The starting design is an 87-residue helical minibinder that sits mainly against the C-terminal helix of its target, ribosome-binding factor A from Gammaproteobacteria.

Target sequence: MRSRQRLYQRPKHFGRELRVADFIQKELADLLRNKVRDPRINASELSVPEVKVSRDLAYADVYVARFLEHPTPTDPTDETVLDVLQRAAGFFRSELAARHSMRTTPELRFHLDRTEAEARRIEELLAQVRRA

Starting binder sequence: SRRELIDELKRLSRKLLAELQKYLKENPDVPPETRELGEKTMKILRKIIAAEGPAMESVLENDAEDYKQNSRQYFRGKREYEERLQQ

Structure prediction before any mutation:
């Protein structure tokens, strides 16, 4: 009776959808900073706190946080920013595919929660106060 | 300045606290574990708001990581709850 044991080669607890989510999270942050040309998107006020990829790798839910330090009436609304991001989903999907030769790249669905952005800013302020 | 950072920290903490209280009151069907995470987050926000001098140093040393973990898990749970409402 022969068995092949590959325990040393297997990530113990990482599924493929989790690795793809981590990749998308990191690369979308870079794409927002460096490749988006729409004037309604200001990368300095955006972050991507979480990406969730479906187990079939068909969809990625991208959670965006937007924080405006000094909002004005002429700033785009959160709904407008979300709409711009969602309309650019094809562009982001193409850029992600180009950065890793994945056979399939998930379809992107964008979400924005203003209260979460405030909570993330508080995290940052706690760190800044501690360092100051 | 550090003082300006603390003032902004307290201002946003008051704002978030009020928003979390309102959301949890308006959404009684939020799962119990998500509600608990929100309440833990609000407890730390109240500490931040009240803290002066040594109490602030204690919050930064002892509560900042719990705030981070509790709030992140809260928003994950909130997203899951809201997704189910849309189905």
């Amino acid at each position: 009776m022969r068995s092949r044991q590959r325990l040393y080669q297997r990530p113990k607890h990482f599924g493929r959808e989790l690795r793809v989510a981590d990749f998308i999270q990191k690369e979308l942050a870079d794409l927002l900073r460096n490749k988006v040309r729409d004037p309604r998107i200001n990368a300095s006020e955006l972050s991507v706190p979480e990406v969730k990829v479906s187990r079939d790798l068909a969809y990625a839910d991208v959670y965006v946080a937007r924080f405006l330090e000094h909002p004005t009436p002429t700033d785009p609304t959160d709904e407008t920013v979300l709409d711009v991001l969602q309309r650019a989903a094809g562009f982001f999907r193409s850029e992600l595919a180009a950065r890793h030769s994945m056979r399939t790249t998930p379809e992107l669905r964008f979400h924005l929660d203003r209260t979460e952005a405030e909570a993330r800013r508080i995290e940052e302020l706690l760190a800044q106060v501690r360092r100051a | 300045s550090r003082r300006e950072l603390i003032d902004e920290l307290k201002r946003l903490s008051r704002k978030l606290l009020a928003e979390l209280q309102k959301y949890l009151k308006e959404n009684p069907d939020v799962p119990p574990e998500t509600r608990e995470l929100g309440e833990k987050t609000m407890k730390i926000l109240r500490k931040i708001i009240a803290a002066e001098g040594p109490a602030m140093e204690s919050v930064l040393e002892n509560d900042a990581e719990d705030y981070k973990q509790n709030s992140r898990q809260y928003f994950r749970g909130k997203r899951e709850y809201e997704e189910r409402l849309q189905q």

Binder helices 1 and 3 cover target I122, L125, L126 and V129, and the far end of helix 3 reaches target E50 and Y63. All structures here are predicted, and each outcome comes from comparing computed assessments of the interface, with nothing measured. Each mutant is made from, and compared with, the best design so far, called the parent. Replacements are always in the binder.

E61→W replaces a helix 3 glutamate that forms a salt bridge with target R130. Predicted affinity is essentially unchanged, and the parent stays. The tryptophan rests against R130, perhaps making up in packing what is lost in charge pairing.

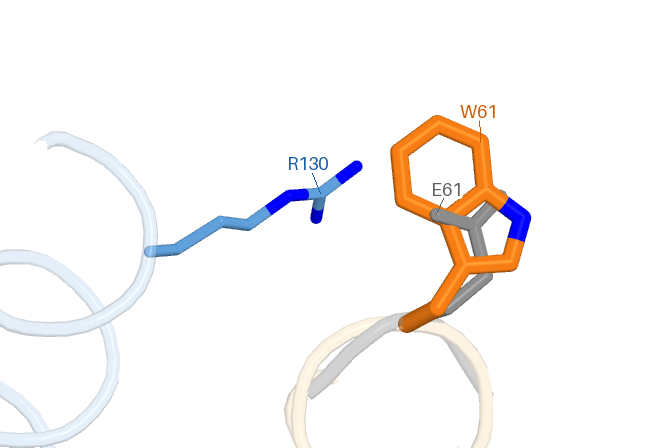
E61→W beside target R130, with the old side chain gray, the new one orange and target residues blue. These views use one predicted model apiece and draw its polar contacts as dashes; only those that persist from model to model count as bonds in the text.

L12→V shortens a helix 1 side chain that touches target F67, R121 and I122. The calculation has no real preference, so leucine remains. Valine meets target E118 and I122, and binder L9 now also reaches I122, which may offset the smaller size.

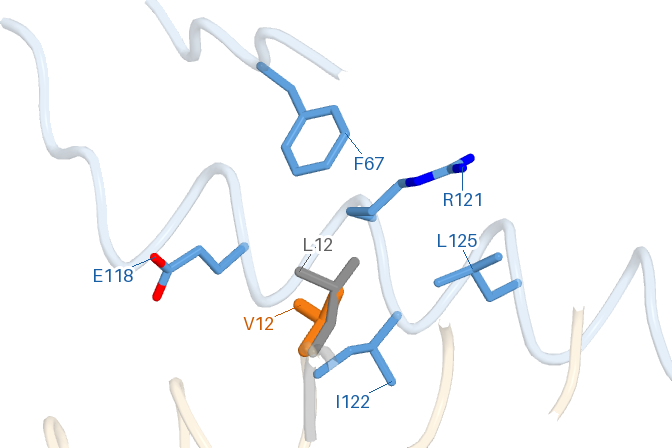
L12→V among target F67, E118, R121, I122 and L125.

E19→D alters a helix 1 acid lying near the like charge of target E118. The mutant is level with the parent by the score and is set aside. Aspartate still sits near E118, so any repulsion presumably persists.

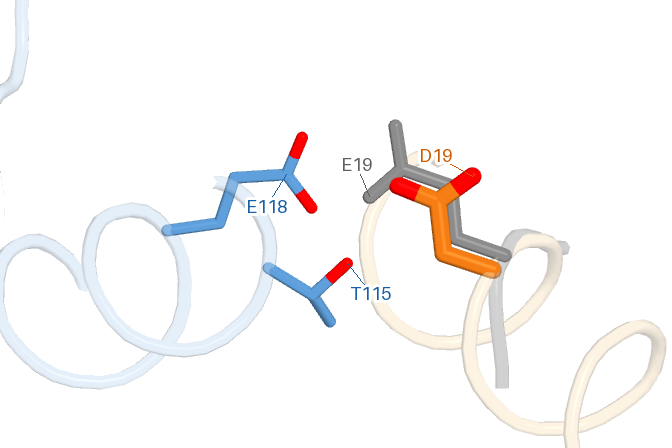
E19→D with target T115 and E118.

R79→E reverses the charge of a helix 3 residue that lies against target E50 and Y63 and forms salt bridges with E50 and E116. Predicted affinity holds steady, and the replacement is not kept. The glutamate only grazes target S44 and F67, suggesting that the arginine's ion pairs bring little net benefit.

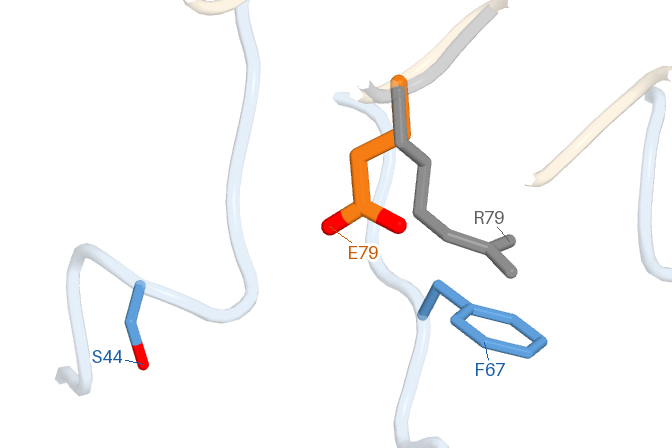
R79→E near target S44 and F67, with the old binder superimposed on the new pose.

E19→K puts a positive charge in place of the acid near target E118. Predicted affinity increases, and this mutant becomes the parent. The lysine forms a salt bridge with E118 and touches target T115. The pose shifts, pairing binder K22 with target E50 and separating binder K78 from target D113. Since aspartate made no difference here, turning repulsion into attraction is the likely cause.

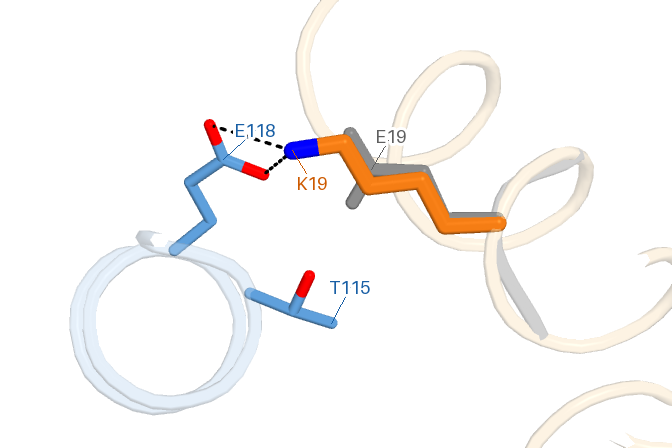
E19→K with target T115 and E118, with the old binder superimposed on the new pose.

Q86→Y changes the end of helix 3, where the glutamine touches target A29 and makes a backbone hydrogen bond to target R33. The calculation rates the two about equally, and glutamine stays. Tyrosine lies against target Q25 and A29 and hydrogen-bonds to the backbone of target V48, apparently an even exchange.

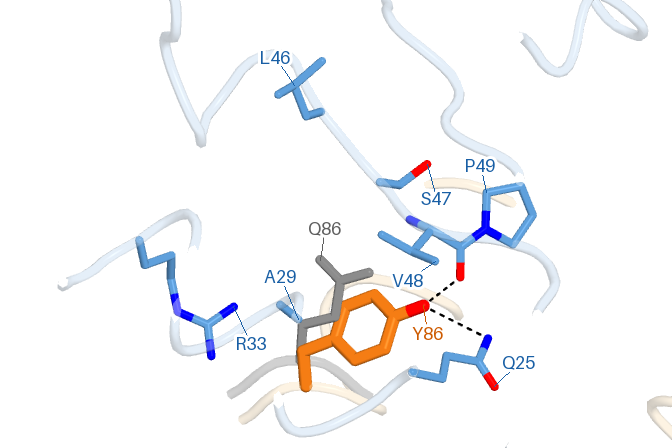
Q86→Y among target Q25, A29, R33 and residues L46 to P49.

R72→K, F75→L, K78→A and R84→E are made together in helix 3. In the parent, R72 pairs with target E123 while lying against the like-charged R120, and F75 covers target T115, E116 and A119. Binder K78 only brushes target P49, and R84 has no lasting partner. The combination is disfavored by the calculation and dropped. K72 and A78 make no stable contact, L75 keeps only target E116, and E84 meets target L7. Reduced packing along the target helix may be responsible, but no single replacement can be blamed.

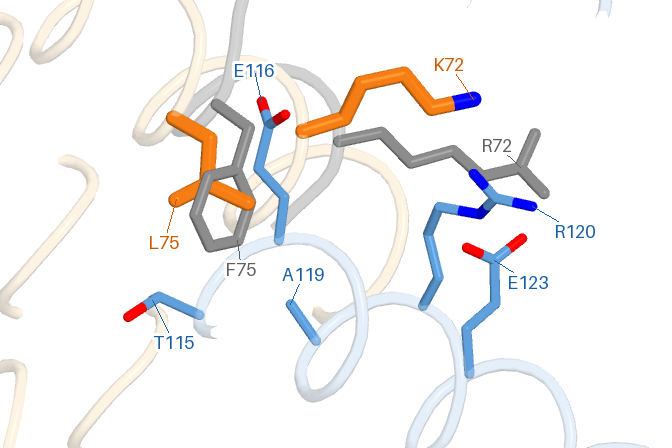
F75→L and R72→K with target T115, E116, A119, R120 and E123.

L12→Y introduces a phenol ring where leucine touches target R121 and I122. Predicted affinity decreases, so the parent is retained. Tyrosine keeps both neighbors and adds target L125, so the contacts do not explain the loss. One possibility is that its hydroxyl is poorly accommodated on this largely nonpolar patch.

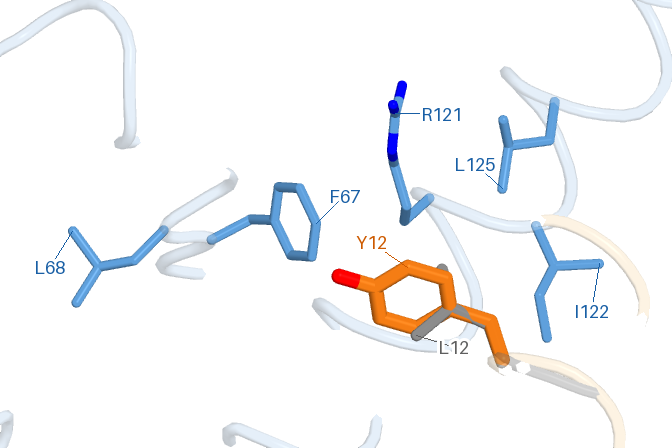
L12→Y among target F67, L68, R121, I122 and L125, with the old binder superimposed on the new pose.

R79→H replaces an arginine that, in this parent, touches target F67 and pairs with target E116. The mutant is superior by the score and is carried forward. Histidine hydrogen-bonds to the backbone of target S44 and nestles against E45, L46 and F67. Binder F75 and R76 also gain contact with target F67, and R76 pairs with target E69, although the bridge from binder K22 to target E50 is lost. A compact polar ring probably fits this site better than either arginine or glutamate.

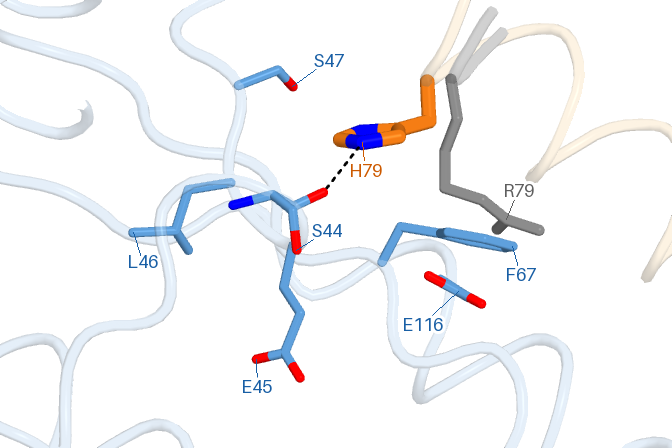
R79→H with target S44, E45, L46, S47, F67 and E116.

E4→G, E8→A, L12→F and R72→Y span helices 1 and 3. Binder E4 has no regular target contact, E8 touches target L125, L12 touches target R121 and I122, and R72 lies by target R120 while pairing with E123. The calculation favors this mutant, and all four replacements enter the parent. G4 remains out of contact, A8 still meets target L125, and F12 adds L125 to the leucine's partners. Y72 lies against target F67 and E69 and hydrogen-bonds to the E69 backbone, while binder K68 takes over the salt bridge with target E123. Aromatic packing and relief of repulsion from target R120 are plausible contributors, though their effects cannot be separated.

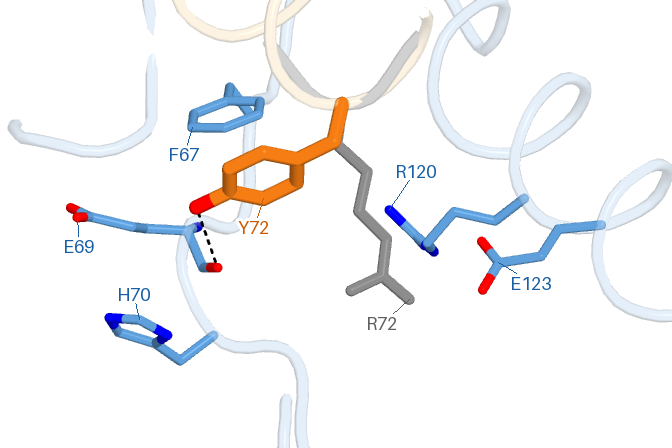
R72→Y with target F67, E69, H70, R120 and E123.

Another mutant combines A8→E, K19→D, H79→R and Q86→N. Beforehand, A8 touches target L125, K19 pairs with target E118, H79 occupies the site around target S44 and F67, and Q86 meets target A29 and the V48 backbone. Predicted affinity decreases sharply, and the mutant is discarded. E8 still touches target L125, but D19 brings a like charge to target E118, R79 returns to target E50, Y63 and E116, and N86 disengages. The pose shifts, and binder Y72 loses its hold on target F67 and E69. Undoing the earlier gains at positions 19 and 79 is a likely explanation, though neither is isolated here.

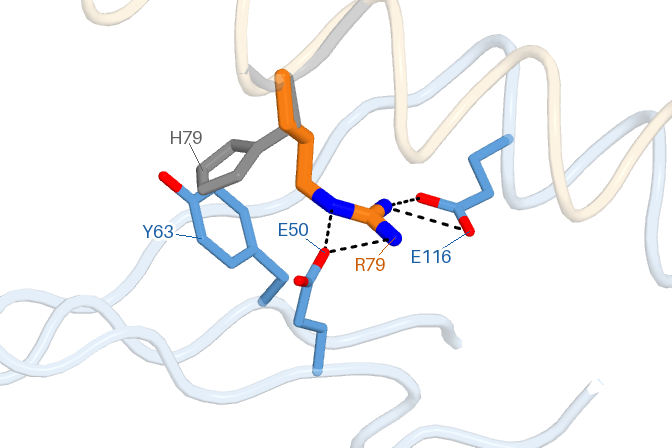
H79→R with target E50, Y63 and E116, with the old binder superimposed on the new pose.

R2→L, A8→H and F12→N in helix 1 accompany R76→G in helix 3. The parent's R2 touches target V129 and A132 and hydrogen-bonds to the V129 backbone. A8 and F12 share target L125, F12 also covers target R121 and I122, and R76 engages target F67 and E69. This set is strongly disfavored by the calculation and is not kept. The prediction cannot place the binder reliably, so no new contacts can be assigned. A polar asparagine on a hydrophobic patch, a helix-weakening glycine and the loss of both arginines could each contribute.

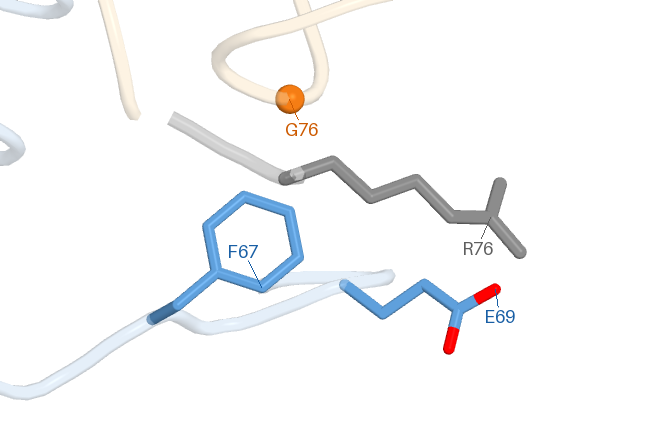
R76→G near target F67 and E69, with the mutant superimposed on the parent's pose.

K15→L removes a helix 1 lysine that forms a salt bridge with target E118. Predicted affinity is about the same, and lysine is retained. Leucine finds no consistent partner. The bridge may be dispensable because binder K19 already pairs with the same glutamate.

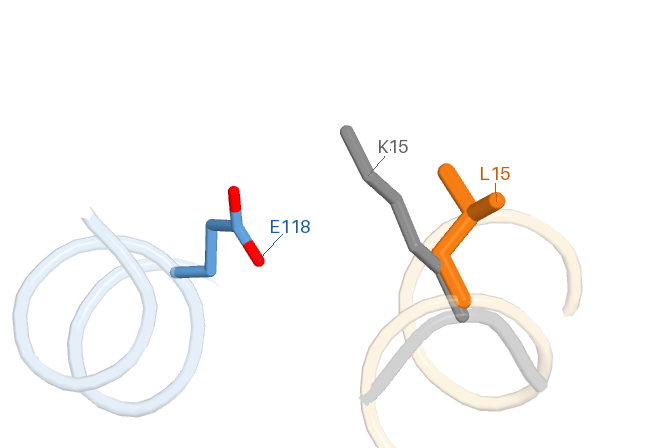
K15→L beside target E118.

P31→E changes a loop residue that makes no sustained contact with the target. The calculation is indifferent, and proline stays. Glutamate makes none either, as expected for a position outside the interface.

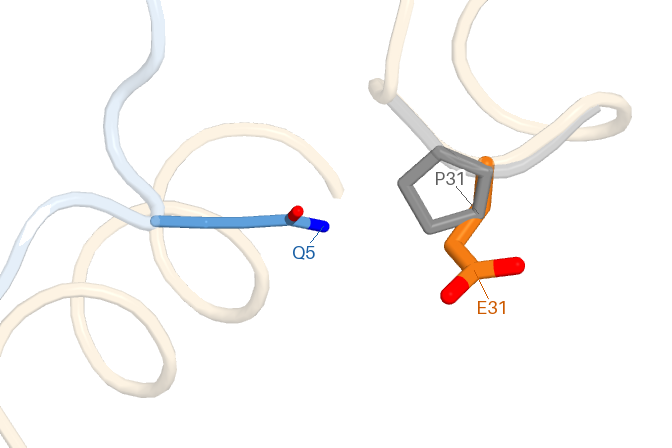
P31→E with target Q5.

K15→D, L16→M, F75→L and Q87→S are tested as a group. In the parent, K15 pairs with target E118, L16 touches target A119 and I122, F75 covers target F67, T115, E116 and A119, and the terminal Q87 skims target K26. The mutant is comparable by the score and is not adopted. D15 loses the bridge, L75 loses target A119, and S87 lightly brushes target Y8 and K26, while M16 spreads onto target T115 and E118. Gains and losses may cancel, and leucine at position 75 is tolerated in at least this setting.

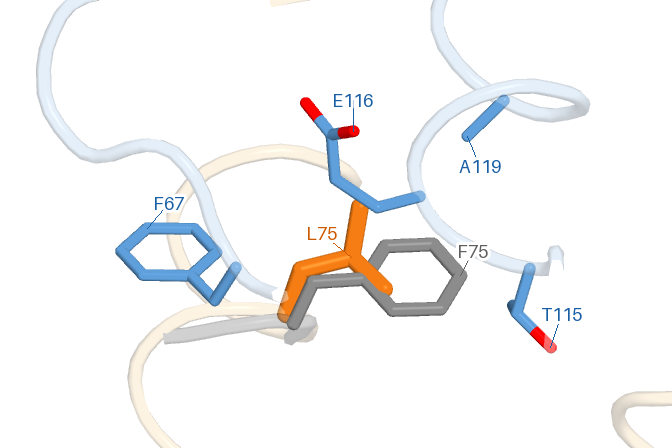
F75→L among target F67, T115, E116 and A119.

I6→V trims a helix 1 residue resting on target V129. Predicted affinity shows no clear change, and the parent stands. Valine still reaches V129, so the extra carbon of isoleucine seems unnecessary.

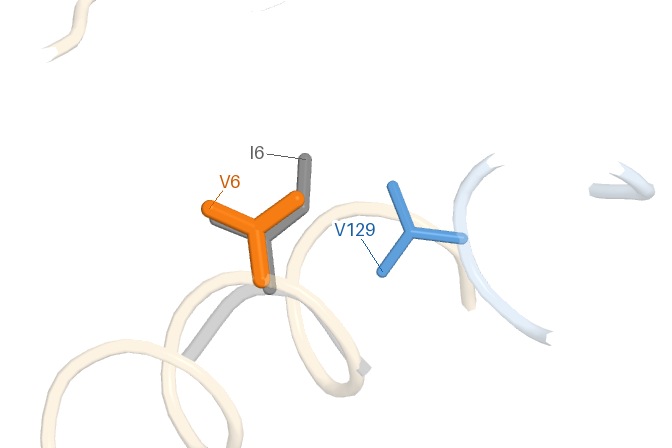
I6→V beside target V129.

The best design overall carries E4→G, E8→A, L12→F, E19→K, R72→Y and R79→H. It is far superior to the starting design by the score, and its interface is predicted with confidence.

Final binder sequence: SRRGLIDALKRFSRKLLAKLQKYLKENPDVPPETRELGEKTMKILRKIIAAEGPAMESVLENDAEDYKQNSYQYFRGKHEYEERLQQ

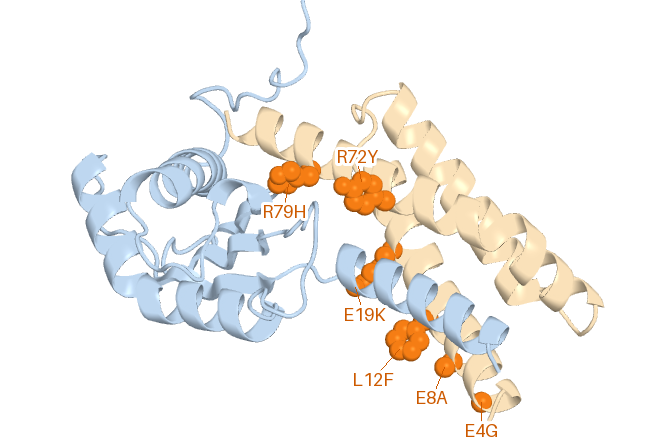
The whole final complex, with the target pale blue, the binder pale orange and side chains that differ from the start shown as orange spheres.

Against this target, the predictions favor a hydrophobic face over target I122, L125, L126 and V129, supplied by binder L5, I6, L9, F12, L16, L45, I48, L60 and Y67, although most of these are never varied. Position 12 appears to suit a nonpolar side chain: leucine and valine are equivalent, phenylalanine belongs to a favored combination, and tyrosine alone is disfavored. Beside this face, target E118 is best met by a positive charge at binder position 19, and with that in place the lysine at position 15 is optional.

Along helix 3, the predictions favor rings that gather around target F67 and hydrogen-bond to nearby target backbone. Histidine at position 79 has the most direct support, tyrosine at 72 is supported only as part of a group, and binder F75 and R76 complete the patch. Salt bridges are not valuable everywhere, since those of binder E61 and R79 can be removed with little predicted effect. The choices to avoid are an acid at 19, tyrosine at 12, and arginine or glutamate in preference to histidine at 79. Asparagine at 12 and glycine at 76 are also suspect, though only on evidence from combined replacements.